# Recognizing a bacterial phosphatase-like domain with a helical minibinder

A surface that mixes oily side chains with polar ones poses a problem of balance: a partner has to cover the nonpolar patches without stranding charges or hydrogen-bonding groups away from water. Such a site lay across the helices and loops of this target, a bacterial beta-lactamase hydrolase-like protein phosphatase-like domain-containing protein. All structures and binding effects described here came from computational prediction, and none was measured.

Target sequence: MQINTLSDDYSVSPQIEVSDVPSIMQAGFKSVICNRPDQENPEPRQIEAIKAAVEAAGMEFAENVFDPSSFGPDKIERQAELLAQLPSPVFAYCASGNRCSIVWAFAQAGRIATDTILDATTQAGYQLAHLRPQLEMLALNRAED

Starting minibinder: MSEEERKRAAAVRFRELLRKLRRAERKLRRNDPDGEEEYMEVIEELKDFYRENHSLFSEEDKRKLIEAMLVGGLPYFFRKLFQ

The two are predicted to dock like this:
């Protein structure tokens, strides 16, 4: 199981198995988010199975699934809401961790510096530097100033 | 230049940039070799345009711009990352 940390409160991962869930709990995570649609997975990796294991381990579970055709502002807003409401630290997974990192980066735009966001994603192994114009524009939109 | 003239000029430029974005998006969907460079150029132009002109936009127009940048070409530009 691979854990790629973006902040004290948020880490991302490639797809997990039910058998990984005890290790996620033992690592100290309190919540799990799935960003991957079930259509991409065989049944043992689908949300129903993972959610059951997560809740049995005493963690909270949430979903905010998307692919290229369904990604948009509503998914960014929901991820931000989940990060604000779920017990921290939060473990998010998708296929490779990239979707989880992208949606986090957009949720953080304007809340922390763009360089801080991109340094975090790069150190975690996700090459998101090309998002800088979008992140900067979101930061401008969200700033009061 | 008057504020009304600035708003009119900004509206014209905005529509031009959106047309450029849609063209780049079509190239990206077709795997046209020029698509990536054209997309990154227009995204940078849109960011600069927004920085200079956002005070002239309604909240609805700001939302449309952000959505165009996020939904249009971005998932196709990062197609491998969404797989």
């Amino acid at each position: 199981m691979q854990i790629n940390t973006l902040s004290d409160d948020y880490s991302v991962s490639p797809q997990i198995e039910v058998s990984d869930v005890p290790s996620i709990m033992q690592a100290g995570f309190k919540s799990v988010i799935c960003n991957r649609p079930d259509q991409e997975n065989p049944e043992p990796r689908q949300i129903e199975a993972i959610k059951a294991a997560v809740e049995a381990a005493g963690m909270e579970f949430a979903e905010n699934v998307f692919d290229p055709s369904s990604f948009g502002p509503d998914k960014i807003e929901r991820q931000a809401e989940l990060l604000a409401q779920l017990p921290s630290p939060v473990f998010a997974y998708c296929a490779s961790g990239n979707r989880c990192s992208i949606v986090w980066a957009f949720a953080q735009a304007g809340r922390i510096a763009t360089d801080t966001i991109l340094d975090a994603t790069t150190q975690a192994g996700y090459q998101l530097a090309h998002l800088r114009p979008q992140l900067e524009m979101l930061a401008l939109n969200r700033a009061e100033d | 230049m008057s504020e009304e003239e600035r708003k009119r000029a900004a509206a014209v430029r905005f529509r031009e940039l959106l047309r450029k974005l849609r063209r780049a998006e079509r190239k990206l969907r077709r795997n046209d070799p020029d698509g990536e460079e054209e997309y990154m150029e227009v995204i940078e132009e849109l960011k600069d345009f927004y920085r200079e002109n956002h005070s002239l936009f309604s909240e609805e127009d700001k939302r449309k711009l952000i959505e165009a940048m996020l939904v249009g070409g971005l998932p196709y530009f990062f197609r491998k990352l969404f797989q």

The binder initially met the site with two helices. Its second helix lay along target H130 to N141, while its third reached from target M137 across F106 to the loop bearing F66 and F71. Each variant was built on, and compared with, the best design to that point, called the working design. Below, residues belong to the binder unless labelled as the target's.

## E3→L + M69→H

Checked in silico, E3→L + M69→H looked like a large loss of binding. E3, in the first helix, had made no steady target contact, whereas M69, in the third, had rested against target Q134 and M137. A polar ring may have been a poor substitute for flexible methionine, but the variant could not be placed reliably enough to tell. It was dropped.

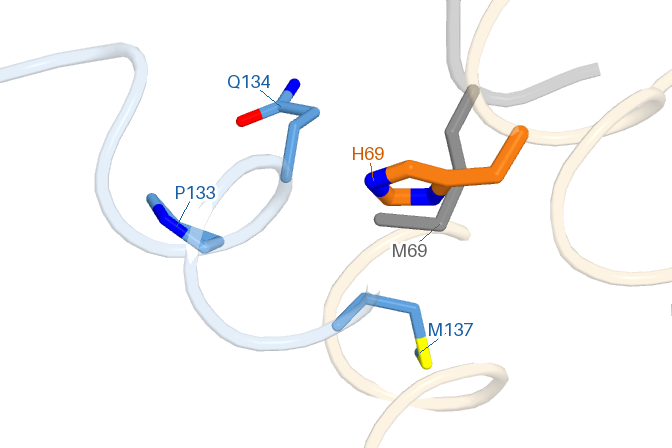
M69→H beside target P133, Q134 and M137, with the old side chain gray, the new one orange and target residues blue. In every panel, a dashed line is a polar contact in that particular model; only those that persist from model to model count as bonds in the text.

## Y50→V + L81→Q

For Y50→V + L81→Q, the predicted verdict on binding was favorable. In the second helix, valine kept tyrosine's packing against target M137 and L140 but gave up its hydrogen bond to target N141, which K62 now engaged. Near the end of the third helix, glutamine stayed against target N98 and exchanged contact with target I102 for a hydrogen bond to the target Q127 backbone. L46 also reached target M137, although K47 lost its salt bridge to target E136. Neither mutation could be credited alone, and both entered the working design.

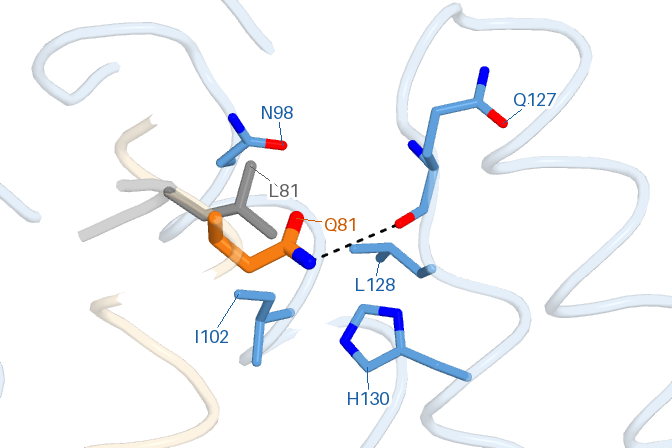
L81→Q among target N98, I102, Q127, L128 and H130.

## E67→H + Q81→L

E67→H + Q81→L was expected to leave binding about as it was. E67 had only grazed target P73, and histidine found no lasting partner. Leucine at 81 regained target I102 and surrendered the hydrogen bond, suggesting a roughly even trade between polar and nonpolar contact. The working design stood.

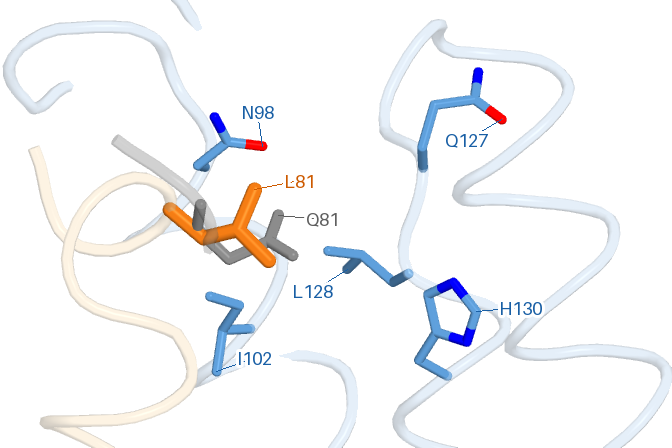
Q81→L with target N98, I102, Q127, L128 and H130.

## H54→K + S55→R

H54→K + S55→R was flagged for a steep fall in predicted affinity. At the end of the second helix, H54 had brushed target L140 and S55 had no regular contact. Adjacent positive charges might have disturbed this helix end, but no dependable complex emerged to show a cause. Neither was kept.

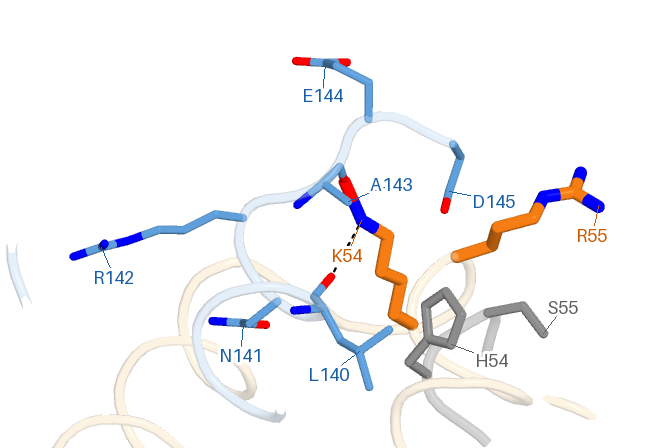
H54→K + S55→R near target L140 through D145.

## E44→Y + K47→R

In the model, E44→Y + K47→R looked like an upgrade in binding. Tyrosine packed against target P133, which glutamate had scarcely reached. Arginine retained lysine's contacts with target P133 and M137 and formed a salt bridge to target E136, while F77 gained target H130. Aromatic faces suit proline rings and guanidinium groups pair well with carboxylates, so either mutation could have helped. Both were carried forward.

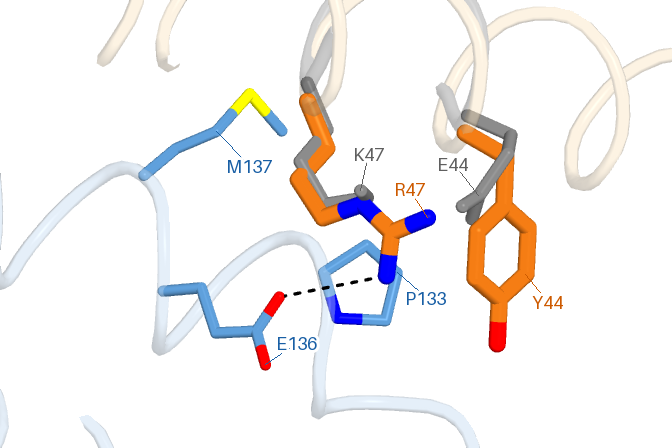
E44→Y + K47→R facing target P133, E136 and M137.

## E59→Y + Q81→H

The computed verdict on E59→Y + Q81→H was strongly unfavorable. Position 59, in the third helix, stayed out of contact. Histidine at 81 lost the hydrogen bond to the target Q127 backbone and only skimmed target N98 and I102, perhaps providing neither glutamine's polar link nor leucine's packing. L65 also left target M137, though I66 reached it. The variant was set aside.

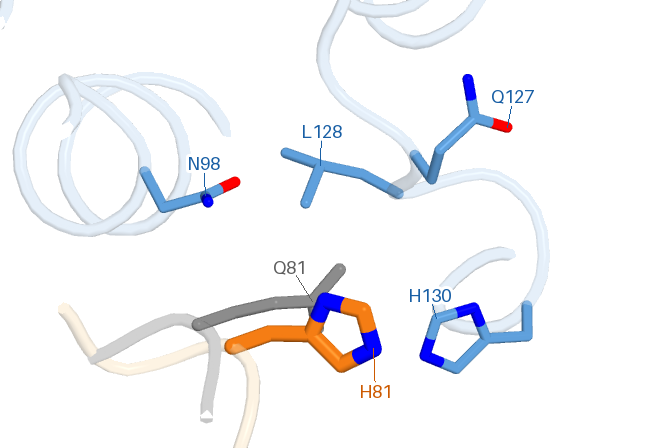
Q81→H near target N98, Q127, L128 and H130.

## K62→R + Q81→R

K62→R + Q81→R was predicted to make little difference to binding. In the third helix, R62 added hydrogen bonding to lysine's contact with target N141 and reached target E144. R81 hydrogen-bonded to target Q127 and, through backbone, to target N98. Such bonds may only have repaid the cost of displacing water, and the working design was unchanged.

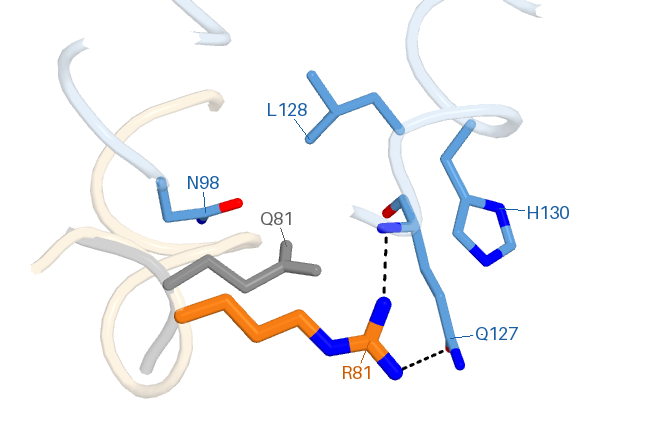
Q81→R alongside target N98, Q127, L128 and H130.

## K80→F + Q81→L

K80→F + Q81→L registered a rise in predicted affinity. Leucine gave up glutamine's hydrogen bond and nestled against target N98, I102 and now L128, while F77 left target H130. Neither lysine nor phenylalanine at 80 touched the target steadily. Since Q81→L had been neutral with E67→H in an earlier background, F80 may have helped indirectly, but the contacts did not show how. Both mutations joined the working design.

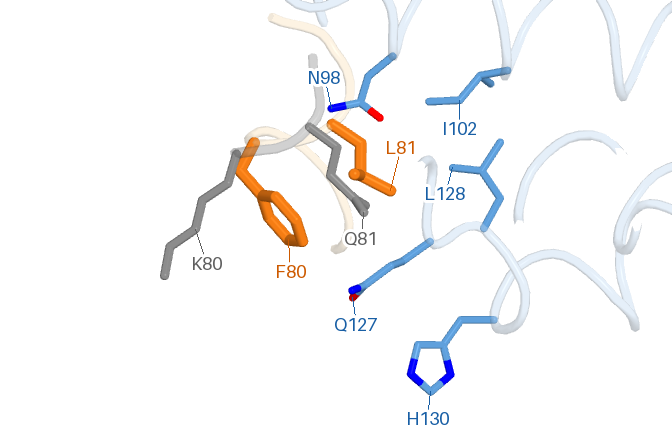
K80→F + Q81→L with target N98, I102, Q127, L128 and H130.

## I43→L + H54→K

Assessed computationally, I43→L + H54→K appeared to be a major downgrade in binding. I43, in the second helix, had bridged target P133 and M137. Leucine touched target P133 and Q134 instead, and Y39 lost its hydrogen bond to that glutamine. Lysine at 54 abandoned target L140, which histidine had by then come to pack against, and only grazed target A143. Either mutation could have been responsible, and both were discarded.

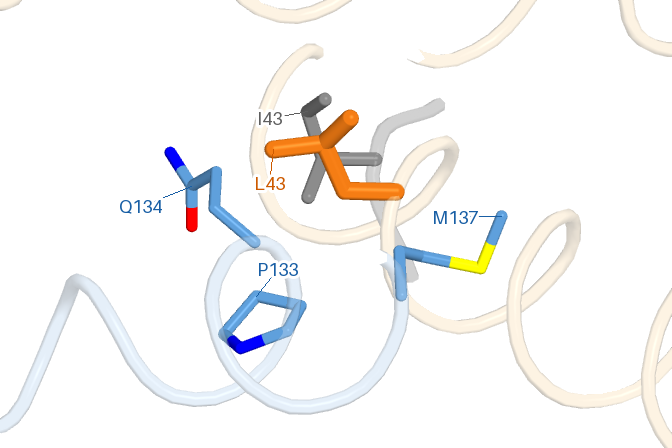
I43→L beside target P133, Q134 and M137.

## I43→L + F78→A

For I43→L + F78→A, the modelled effect on binding was sharply adverse. L43 again left target M137, and the bond from Y39 to target Q134 again disappeared. In the third helix, F78 had covered target H130 and L131, which alanine was too short to reach. F77 moved onto target H130, but the pair was not retained.

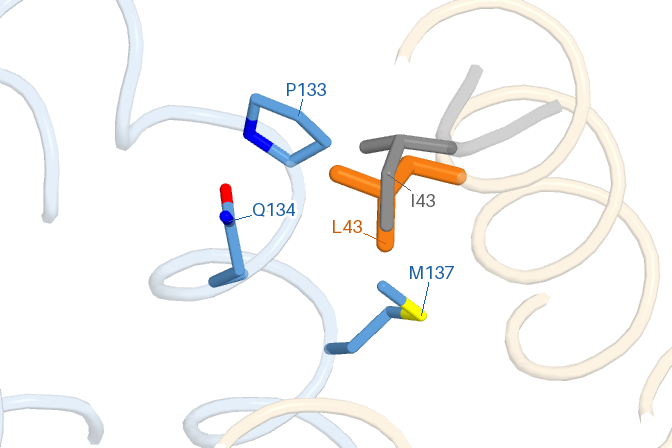
I43→L with target P133, Q134 and M137.

## I43→L + K62→R

I43→L + K62→R was expected to weaken binding greatly, and was rejected. R62 still hydrogen-bonded to target N141, but L43 held only target P133, and Y39 once more lost target Q134. This recurring pattern, together with the earlier tolerance of K62→R, cast suspicion on leucine. Isoleucine branches closer to the backbone, and that shape probably fitted better between the target's proline and methionine.

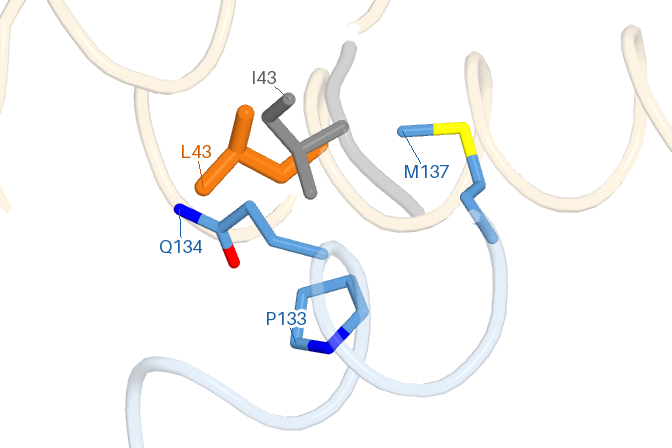
I43→L shown against target P133, Q134 and M137.

## L46→F + E67→H

Predicted affinity dropped markedly with L46→F + E67→H. Phenylalanine touched target M137 as leucine had, and position 67 lost its faint contact with target P73. However, I43 came off target M137, and V50 and R51 came off target L140. The larger ring may have propped the second helix away from the surface. The working design kept L46 and E67.

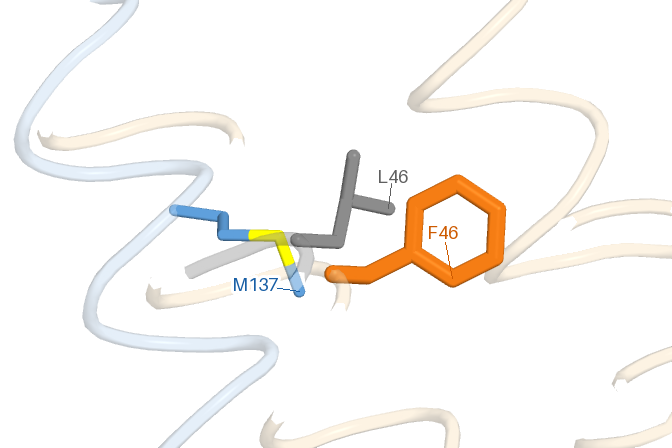
L46→F next to target M137.

## M69→H + L74→I

Evaluated in silico, M69→H + L74→I looked like a severe setback for binding. Histidine kept target Q134 and M137 but lost methionine's reach to target L138. In the same helix, isoleucine at 74 added target F71 and Q134 to leucine's contact with target F106, while L81 lost target L128. Both variants containing H69 had fared badly, consistent with a preference for a pliable nonpolar chain there. Neither mutation was adopted.

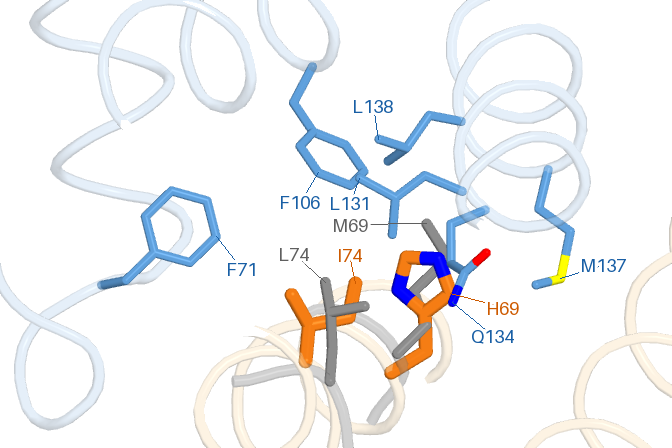
M69→H + L74→I amid target F71, F106, L131, Q134, M137 and L138.

## R47→W + R51→W

The prediction for R47→W + R51→W was decidedly unfavorable. Along the second helix, R47 had lain on target P133 and M137 while pairing with target E136, and R51 had leaned on target L140. Tryptophan cannot form that salt bridge and may have been too bulky, though no credible binding geometry was found to check this. The arginines stayed.

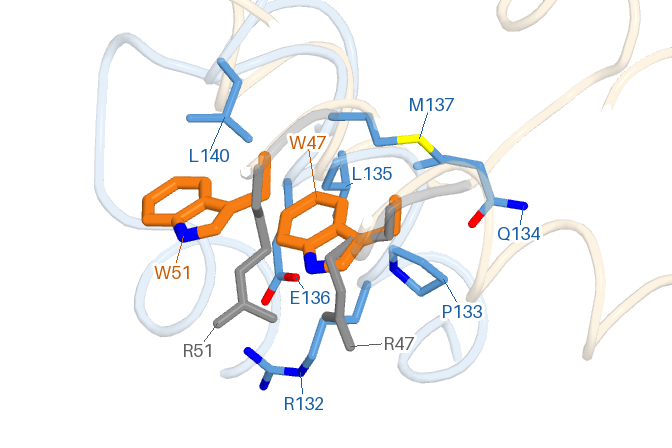
R47→W + R51→W, laid onto the earlier design's pose, with target R132 through M137 and L140.

## V50→F + L70→I

V50→F + L70→I was predicted to impair binding substantially. Phenylalanine added target N141 to valine's contacts, and isoleucine, in the third helix, added target F71 to leucine's contacts with target I76 and F106. Meanwhile I43 and L46 both lost target M137, and K62 lost its backbone hydrogen bond to target N141. As with the original tyrosine, a large ring at 50 may have displaced useful neighbors. The pair was left behind.

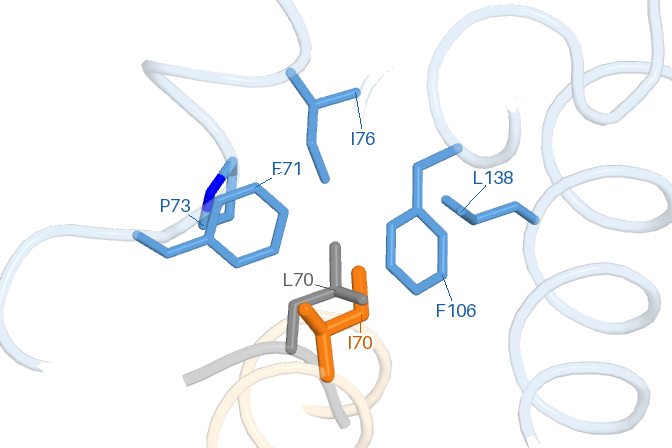
L70→I among target F71, P73, I76, F106 and L138.

## M40→A + F82→M

M40→A + F82→M showed a large decline in computed affinity. M40, in the second helix, had made only glancing contact with target H130. F82, closing the third, had been surrounded by target F66, P68, F71, R99 and I102. Losing its ring from that partly aromatic pocket was the likelier cause, although the variant's placement was too uncertain to confirm it. Both original residues remained.

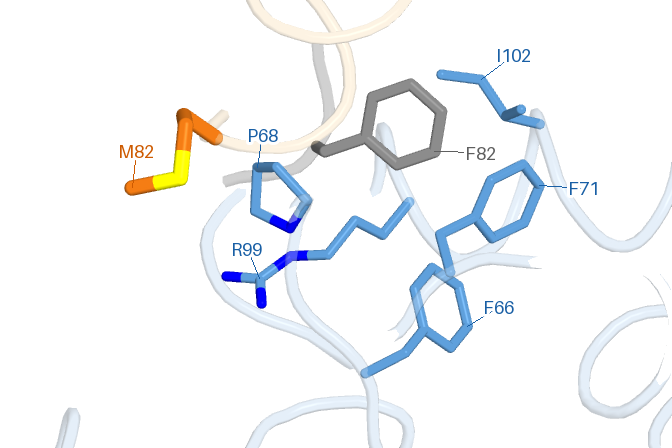
F82→M with target F66, P68, F71, R99 and I102.

## H54→W + Q83→W

When modelled, H54→W + Q83→W looked much worse for binding. W54 kept target L140, reached target N141 and hydrogen-bonded to target E144. At the binder's tail, the backbone hydrogen bond of position 83 shifted from target R99 to target S96. V50 and R51 both lost target L140, so the new indole at 54 may have made its contacts at their expense. The variant was not taken up.

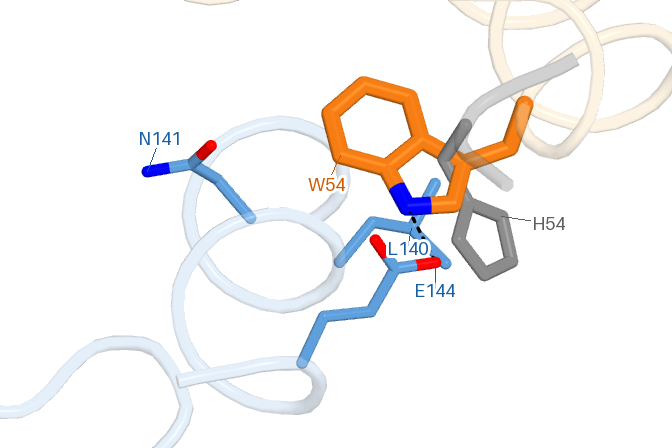
H54→W beside target L140, N141 and E144.

## L46→F + L74→Y

For L46→F + L74→Y, the computed verdict was heavily negative. F46 remained on target M137, but L65 lost it. Tyrosine at 74 gave up leucine's contact with target F106 for target F71 and I102. Both rings plausibly outgrew spaces suited to leucine, although their effects were not separated. The working design was retained.

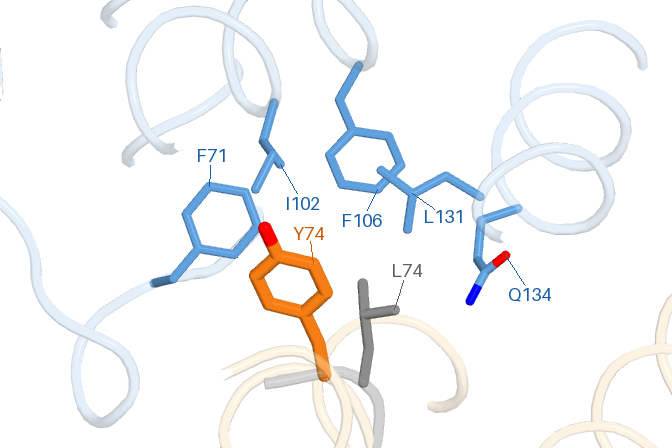
L74→Y among target F71, I102, F106, L131 and Q134.

## The resulting design

The best design overall emerged with K80→F + Q81→L. It differed from the start by E44→Y + K47→R + Y50→V + K80→F, position 81 having returned to leucine. Its predicted binding was far better than the starting design's, and its interface was modelled with confidence.

Final minibinder: MSEEERKRAAAVRFRELLRKLRRAERKLRRNDPDGEEEYMEVIYELRDFVRENHSLFSEEDKRKLIEAMLVGGLPYFFRFLFQ

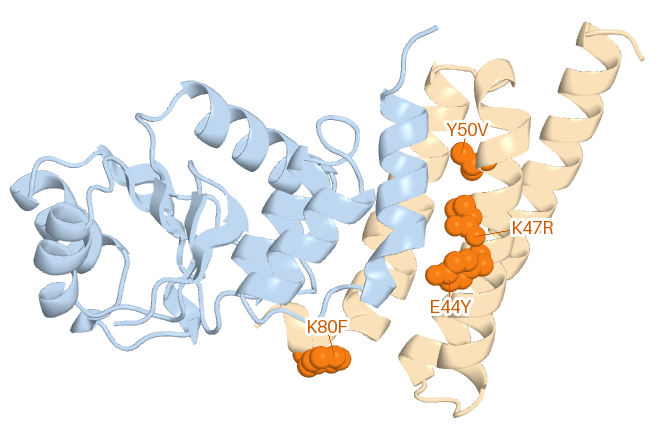
The final complex, with the target pale blue, the binder pale orange and side chains that differ from the start as orange spheres.

## What the target wanted from a binder

The predictions favored closely fitted aliphatic side chains around target M137: isoleucine at 43, leucine at 46 and 65, compact valine at 50 and flexible methionine at 69. Leucines at 70 and 74 covered target F106, and leucine at 81 suited target I102 and L128, although polar residues there were sometimes tolerated.

Aromatic rings were favored in particular places: Y44 on target P133, F78 on target H130 and L131, and F82 in the pocket by target F66 and F71. F80 accompanied a gain without an evident contact. The favored polar links joined Y39 to target Q134, R47 to target E136 and K62 to target N141, with R51 and H54 resting on target L140.

Because mutations came in pairs, the cautions were inferences. The predictions argued against leucine at 43, histidine at 69, lysine at 54, loss of the rings at 78 and 82, and bulky aromatics at 46, 47, 50, 51, 54 and 74. They favored side chains that fitted while leaving their neighbors' contacts intact.